# Reshaping a nanobody against an Azospirillum response regulator

The target is a response regulator from Azospirillum, or possibly a single domain of one. The binder is a 112-residue nanobody.

Target sequence: MQIMIVEDDAVAALSFETILRFHGHEIIGPFSCPSDVFKALQGGIPDLVLMNIDLKGNASGLDCARVLFKRYGIPVVFISGDADKAQLGRDVALGYMPKPMSENTMLSGMHAIEELMQGRTPKHIPAGLEVFQHP

Starting nanobody: EVQLVESGGGLVQAGGSLRLSCVASGIDLSSYKLAWYRQPPGNERDWVATINPRFELYADSVKGRFTVSRDNAKNTLYLQMNSLEPEDTATYYCWDWKHRIWGQGTLVTVSS

Predicted complex (target, then binder):
């Protein structure tokens, strides 16, 4: 898949990018702010956005995700250490993955997300991944 | 060469209907995620509808009025637009996630 990463922690962003590229995904970003995300969309629509909810400064990962889904129709998965905050985006995201997370959790979570995006029920949902109620 | 060509746009009065077509050449659309987008005059492209092999999704502004479908034998994506409103005026584009290409667009104008 072509995956856009929005994460302002450079170490986490590099880790996510490295793991996903090694497993055959194409990465757009990582980006640390929403304005760069919307500039990149002029070149095409990615398959999925991995969105850190807790972006620094005045930026809001929830607000960005709402624009990405409602205006651009792009599936969003949150990355968060705050499950209650992720719930505020149930109407616009496929789900969320925990922070911190292991490489194995990320890969298992991405497999489950890919099945959801294809309209299938995932056979396995790793601990800490929560799927919200629509494809 | 891979191309997507939209057609079926035109001028219609509010409350009317149109069906848009997106015909692919050089590629097979039968198993891929496809979408309709629209660009209102002076605005950015907005998502309208997505079709996967197993389900369809719609933007809130068109839900219940527009229907996306595909005909694999004709290699064609459709958008049936009913109960059109002036705010639906836009150039409509199809998008193919597999090949990451846009069509050239077809203009829909809805008069009050």
């Amino acid at each position: 898949m072509q995956i856009m990463i929005v994460e302002d922690d450079a170490v986490a962003a590099l880790s996510f990018e490295t793991i996903l590229r090694f497993h055959g995904h194409e990465i757009i970003g990582p980006f640390s702010c929403p304005s760069d995300v919307f500039k990149a969309l002029q070149g095409g629509i990615p398959d999925l956005v991995l969105m850190n909810i807790d972006l620094k400064g005045n930026a809001s990962g929830l607000d960005c995700a709402r624009v990405l889904f409602k205006r651009y129709g792009i599936p969003v998965v949150f990355i968060s250490g705050d499950a209650d905050k992720a719930q505020l985006g149930r109407d616009v995201a496929l789900g969320y993955m925990p922070k911190p997370m292991s490489e194995n959790t990320m890969l298992s979570g991405m497999h489950a997300i890919e099945e959801l995006m294809q309209g299938r029920t995932p056979k396995h949902i790793p601990a800490g991944l929560e799927v919200f109620q629509h494809p | 060469e891979v191309q997507l060509v939209e057609s079926g746009g035109g001028l219609v009065q509010a409350g009317g209907s149109l069906r848009l077509s997106c015909v692919a050449s050089g590629i097979d659309l039968s198993s891929y995620k496809l979408a309709w987008y629209r660009q209102p005059p002076g605005n950015e492209r907005d998502w309208v509808a997505t079709i996967n092999p197993r389900f369809e999704l719609y933007a809130d502004s068109v839900k219940g009025r527009f229907t996306v479908s595909r005909d694999n034998a004709k290699n064609t994506l459709y958008l049936q637009m009913n109960s059109l409103e002036p705010e639906d005026t836009a150039t409509y584009y199809c998008w193919d996630w597999k090949h990451r290409i846009w069509g050239q667009g077809t203009l829909v104008t809805v008069s009050s």

Residues are numbered sequentially along each chain, without an antibody numbering scheme. Every structure and outcome here is computed, and none has been checked by experiment.

The site on the target has three parts: a stretch from G43 to D47 with Q2 nearby, a helix end and loop from F69 to P75, and a patch around M117, Q118, G119 and P135. At the start, the nanobody's CDR3 meets the first and its CDR2 the third, while framework residues cover the target's I45, R71 and Y72.

Each step is compared with the baseline, the best design so far. Replacements, always in the binder, carry forward only when they improve on it.

## 1. N52F and R100H

What N52F and R100H produce is weaker predicted binding. In the baseline, N52 in CDR2 hydrogen-bonds to the target's M117 backbone. R100 in CDR3 bonds to the target's Q2 and I45 backbone and forms a salt bridge with D47. Phenylalanine cannot make a side-chain hydrogen bond, and histidine is shorter than arginine and mostly neutral. Either could matter, but the variant has no reliable pose to inspect.

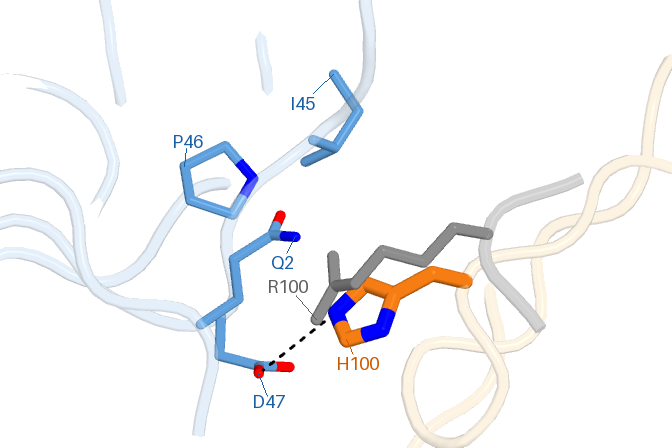
R100H beside the target's Q2, I45, P46 and D47, with the old side chain in gray, the new one in orange and target residues in blue. Dashes in these pictures mark polar contacts in a single prediction; the text goes by what most predictions agree on, which may be fewer bonds.

## 2. L57D, W97A and R100Y

Where L57D, W97A and R100Y are made, predicted affinity drops sharply. L57 in CDR2 has no lasting contact to lose, but W97 in CDR3 lies against the target's I45 and D47 and bonds to the backbone of I45 and P46. Alanine removes that ring, and tyrosine removes the charge at 100. Stripping two CDR3 contacts at once is a plausible cause, though the variant cannot be placed with confidence.

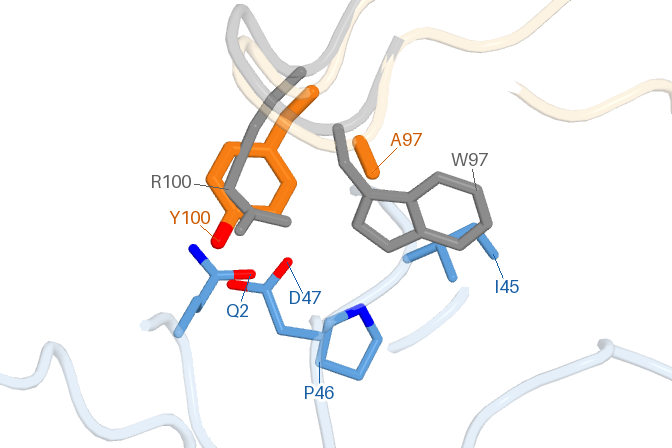
R100Y and W97A, overlaid on the baseline pose near the target's Q2, I45, P46 and D47.

## 3. F55G and W97F

Given F55G and W97F, the model expects roughly unaltered binding. F55 in CDR2 rests on the target's M117, G119 and P135, and glycine gives all of that up. F97 lacks tryptophan's hydrogen bonds but still lies against the target's I45 and P46. The binder's R54 also no longer sits close to the like charge of the target's R120. Gains and losses may be cancelling, and the baseline stays.

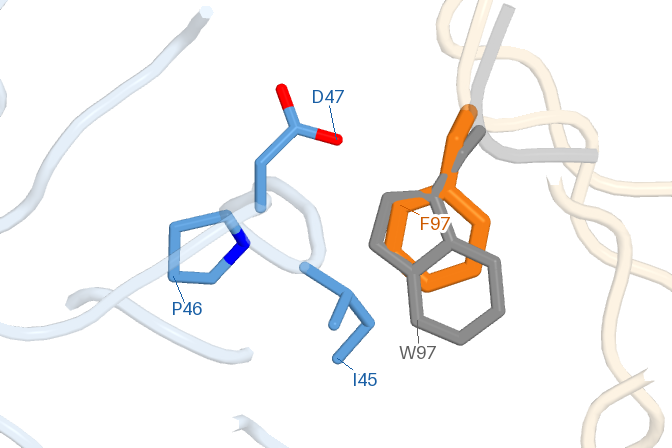
W97F next to the target's I45, P46 and D47.

## 4. N52M, R54T and R100A

The prediction flags N52M, R54T and R100A as a large loss of affinity. Threonine removes a positive charge from CDR2 near the target's R120, which seems helpful in principle. However, methionine cannot keep N52's bond to the target's M117, and alanine cannot reach R100's partners. With no dependable pose, the three effects cannot be separated.

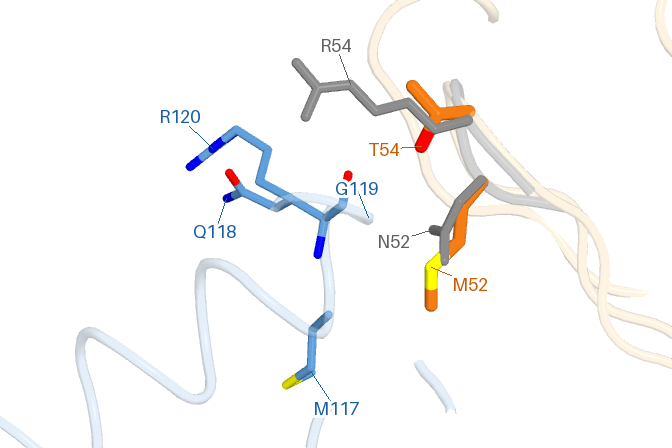
R54T and N52M, overlaid on the baseline pose by the target's M117, Q118, G119 and R120.

## 5. W97F

Under W97F alone, predicted binding is better. The smaller ring lies across the target's I45, P46 and D47. Tryptophan's backbone hydrogen bonds go, as does the salt bridge from the binder's R100 to the target's D47, so the fit of the ring probably matters more than those polar links. By comparison, F55G appears to have offset this benefit in step 3. W97F enters the baseline.

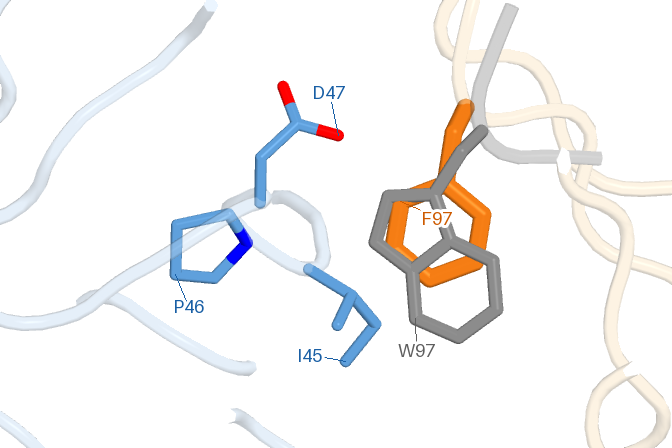
W97F against the target's I45, P46 and D47.

## 6. S31G, R54G and L57R

Against the target, S31G, R54G and L57R make for a better predicted binder. Position 31 in CDR1 makes no stable contact either way, and G54 gives up arginine's packing on the target's G119 and R120. Where L57 only grazed the target's P135, R57 reaches the G73 backbone with a hydrogen bond.

CDR1 also joins in: the binder's Y32 and K33 now hydrogen-bond to the target's D47, while R100 loses its bonds to Q2 and I45. The gain belongs to the set, and all three replacements carry forward.

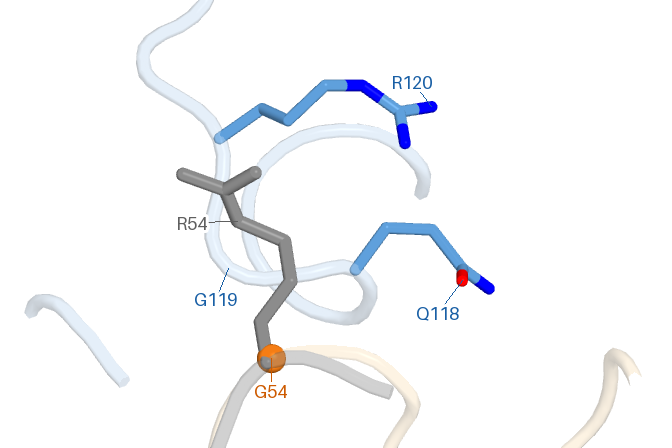
R54G beside the target's Q118, G119 and R120.

## 7. N52Q and F97R

What N52Q and F97R produce is much weaker predicted binding, with no trustworthy pose. N52 only brushes the target's M117 in this baseline, and glutamine is a modest extension. F97R is the more drastic change, putting a flexible, charged chain where a ring covers the target's I45, P46 and D47. That makes it the likelier culprit, although it is not tested alone.

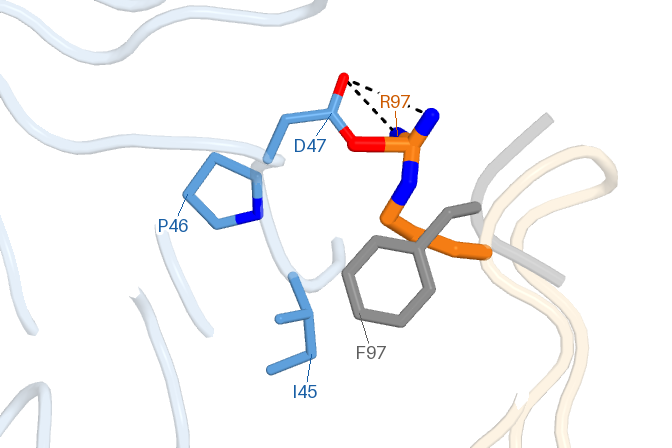
F97R near the target's I45, P46 and D47.

## 8. L29I, F55G and R57L

Where L29I, F55G and R57L are made, modelled affinity falls steeply. Position 29 in CDR1 stays out of contact. G55 abandons the target's M117 to G119 and P135, and L57 cannot bond to G73. The binder's Y32 and K33 also lose hydrogen bonds to the target's D47. R100 regains its bonds to the target's Q2 and I45, but that evidently does not cover the losses in two other loops.

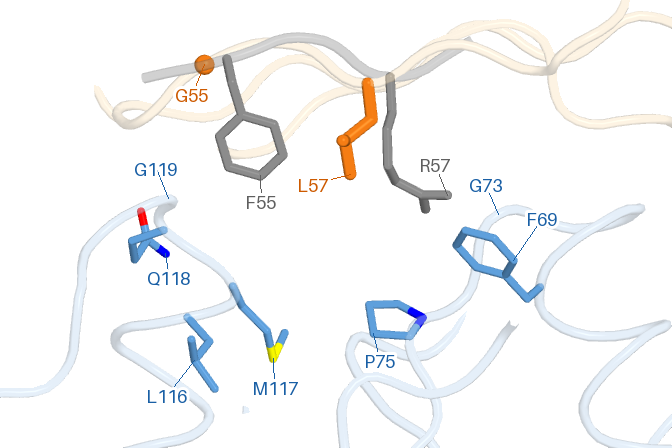
F55G and R57L with the target's F69, G73, P75 and L116 to G119.

## 9. R57K

Given R57K, the model expects diminished binding. Lysine keeps the charge but only skims the target's F69, and the bond to G73 disappears. The binder's W95 in CDR3 loses its bond to the target's I45 backbone, while R100 again picks up Q2 and I45. Positive charge alone seems insufficient at 57, where arginine's longer reach and broad hydrogen-bonding tip probably count.

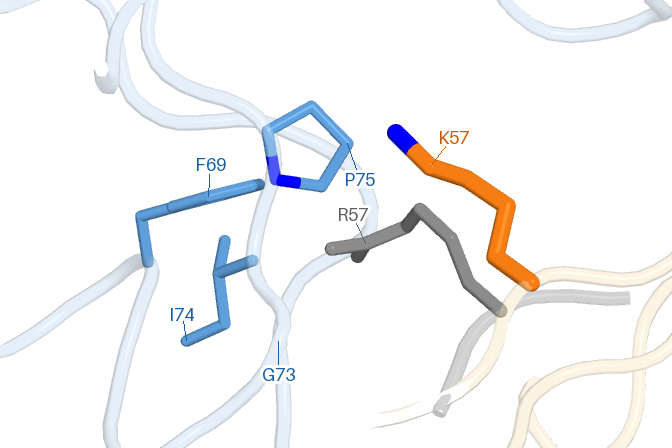
R57K near the target's F69, G73, I74 and P75.

## 10. Y32W and R57D

Y32W and R57D send predicted affinity far down. Y32 both touches and hydrogen-bonds to the target's D47, and tryptophan is bulkier and lacks the hydroxyl. Aspartate at 57 is short and cannot donate a hydrogen bond to the target's G73 backbone. Both changes threaten existing contacts, though the pose is too uncertain to show what happens.

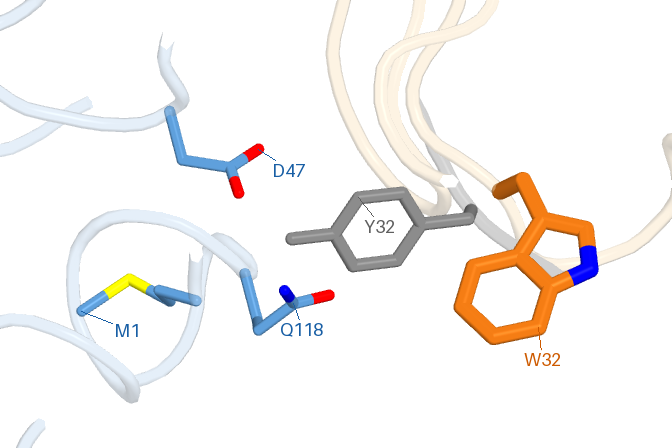
Y32W, overlaid on the baseline pose with the target's M1, D47 and Q118.

## 11. K33R, R57S and R100P

Under K33R, R57S and R100P, predicted binding is far worse. R33 keeps lysine's salt bridge and backbone bond to the target's D47, although both it and Y32 stop packing there. S57 falls out of contact. Proline at 100 gives up a salt bridge with the target's E26, hardly reaches Q2 and may constrain CDR3. The losses at 57 and 100 look more serious than the swap at 33.

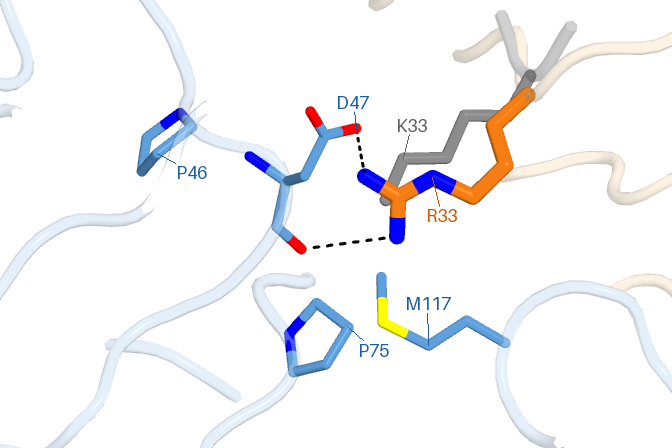
K33R beside the target's P46, D47, P75 and M117.

## 12. R57S

Against the target, R57S alone makes for a worse predicted binder. Serine appears too short to reach the target's G73. As with lysine, the binder's W95 loses its bond to the target's I45 while R100 regains its bonds to Q2 and I45. The decline is smaller than in step 11, suggesting that the other replacements there added to the damage.

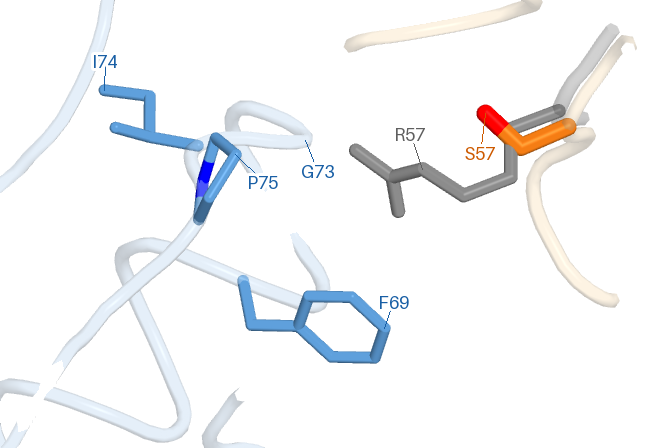
R57S near the target's F69, G73, I74 and P75.

## 13. K33R, N52A and K98P

What K33R, N52A and K98P produce is weaker computed binding. R33 holds the target's D47 and adds contact with P75. A52, like N52, only brushes the target's M117, and position 98 in CDR3 has no lasting contact either way. The binder's R57 gains the target's F69 and P135, but Y32 lets go of D47 and W95 loses its bond to I45. These mixed changes point to no single cause.

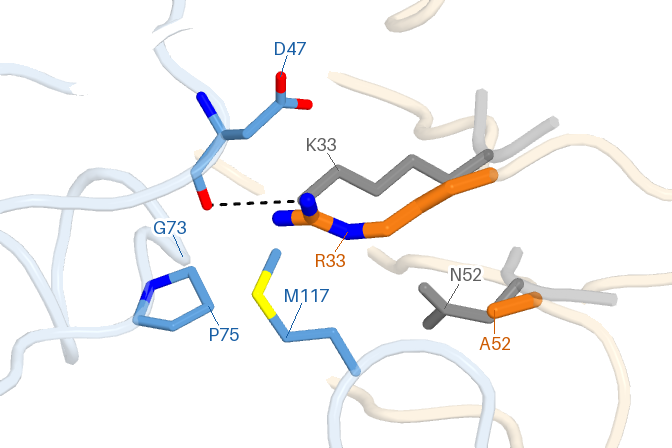
K33R and N52A with the target's D47, G73, P75 and M117.

## 14. K33T and R57Y

Where K33T and R57Y are made, predicted affinity falls a long way. Tyrosine keeps the hydrogen bond to the target's G73 and lies against F69. Threonine, short and uncharged, loses everything K33 had with the target's D47, and the binder's Y32 detaches too. The binder's F55 trades the target's G119 for H134. Losing CDR1's hold on D47 is the likeliest explanation, though tyrosine may contribute.

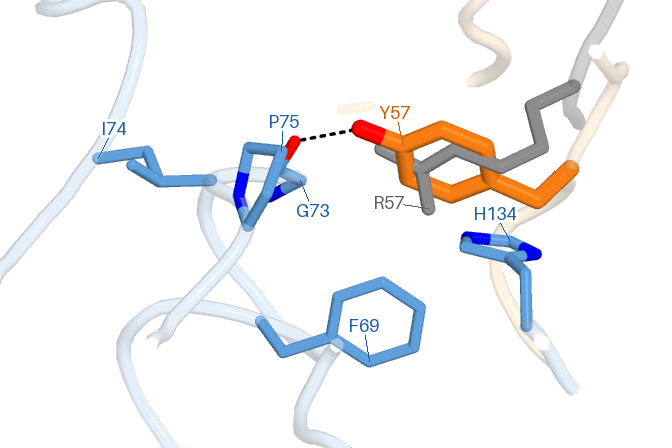
R57Y among the target's F69, G73, I74, P75 and H134.

## 15. K33R and F55L

Given K33R and F55L, the model expects improved binding. R33 keeps the salt bridge with the target's D47, without lysine's other contacts. L55 still rests on the target's G119 and P135 but leaves M117 and Q118. The binder's N52 now bonds to the target's M117 backbone, and G54 pairs backbone to backbone with Q118. A smaller side chain at 55 may let CDR2 settle closer, but neither replacement is isolated. Both enter the baseline.

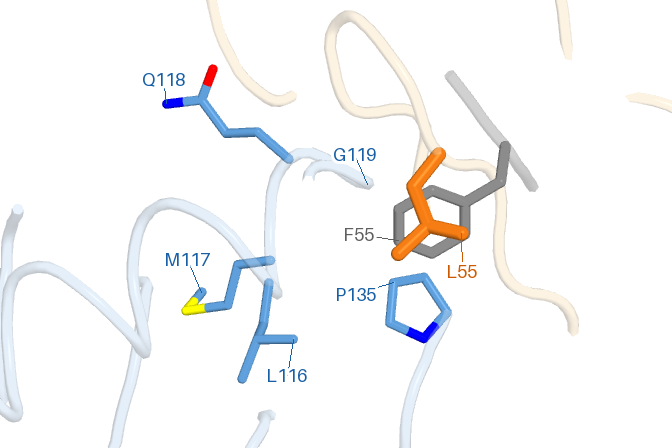
F55L beside the target's L116 to G119 and P135.

## 16. F97I

For F97I, the predicted affinity is sharply down. Isoleucine still touches the target's P46 and D47 and adds a backbone bond to Q2, but it no longer covers I45. The binder's R100 picks up the target's G43 and G44, while Y32 loses D47 and G54 loses Q118. Being hydrophobic is apparently not enough at 97, where a flat ring may help seat the other loops as well.

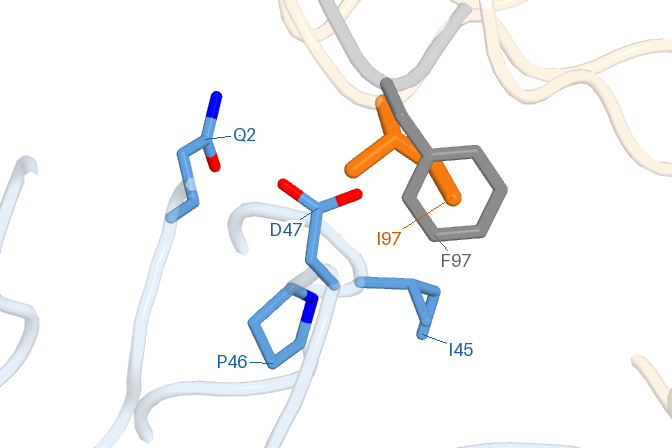
F97I near the target's Q2, I45, P46 and D47.

## 17. P53Y and R57Q

Under P53Y and R57Q, predicted binding is worse. Tyrosine in CDR2 packs against the target's Q118, which proline only grazed, while Q57 loses the bond to G73. The binder's N52 and R33 gain contacts with the target's Q118 and D47, respectively, but G54's backbone pairing and Y32's hold on D47 both go. The added packing does not appear to repay the lost hydrogen bonds.

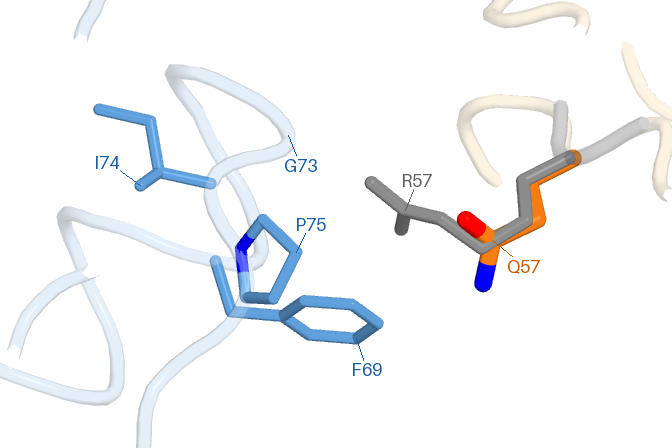
R57Q near the target's F69, G73, I74 and P75.

## The resulting design

The best design comes from step 15 and carries S31G, K33R, R54G, F55L, L57R and W97F. Its predicted binding is far better than the starting nanobody's, and its interface is modelled with confidence.

Final nanobody: EVQLVESGGGLVQAGGSLRLSCVASGIDLSGYRLAWYRQPPGNERDWVATINPGLERYADSVKGRFTVSRDNAKNTLYLQMNSLEPEDTATYYCWDFKHRIWGQGTLVTVSS

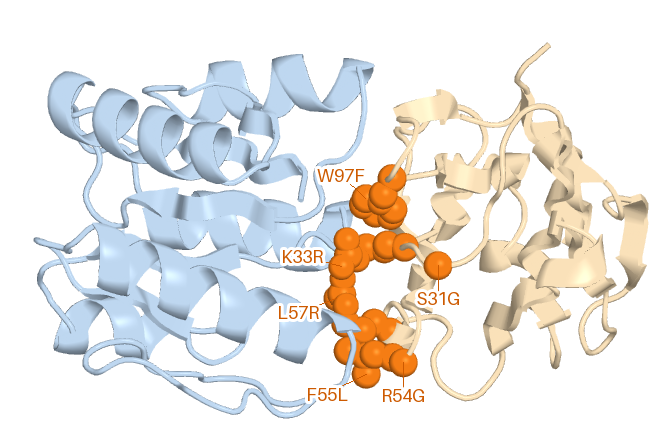
The final complex, with the target in pale blue, the binder in pale orange and side chains that differ from the start as orange spheres.

## What this target wants

The predictions favor aromatic cover for the target's I45, supplied by the binder's Y37, W95, F97 and W102. At 97, phenylalanine outperforms both tryptophan and isoleucine. Next door, the target's D47 is best served by tyrosine at binder position 32 and a long, positive side chain at 33.

Around the target's R71 and Y72, the framework provides salt bridges from E44 and D46 and packing from Y37 and W47, none of which was varied. In CDR2, the predictions favor arginine at 57 to reach the target's G73 backbone, with lysine and serine each doing worse. The best design meets the target's M117 to G119 patch with asparagine at 52, glycine at 54 and leucine at 55.

The predictions argue against removing the ring at 97, shortening 57 or cutting 55 down to glycine. Every variant that replaces N52 or R100 also fares worse, but always alongside other changes, so the case for keeping those two is less certain.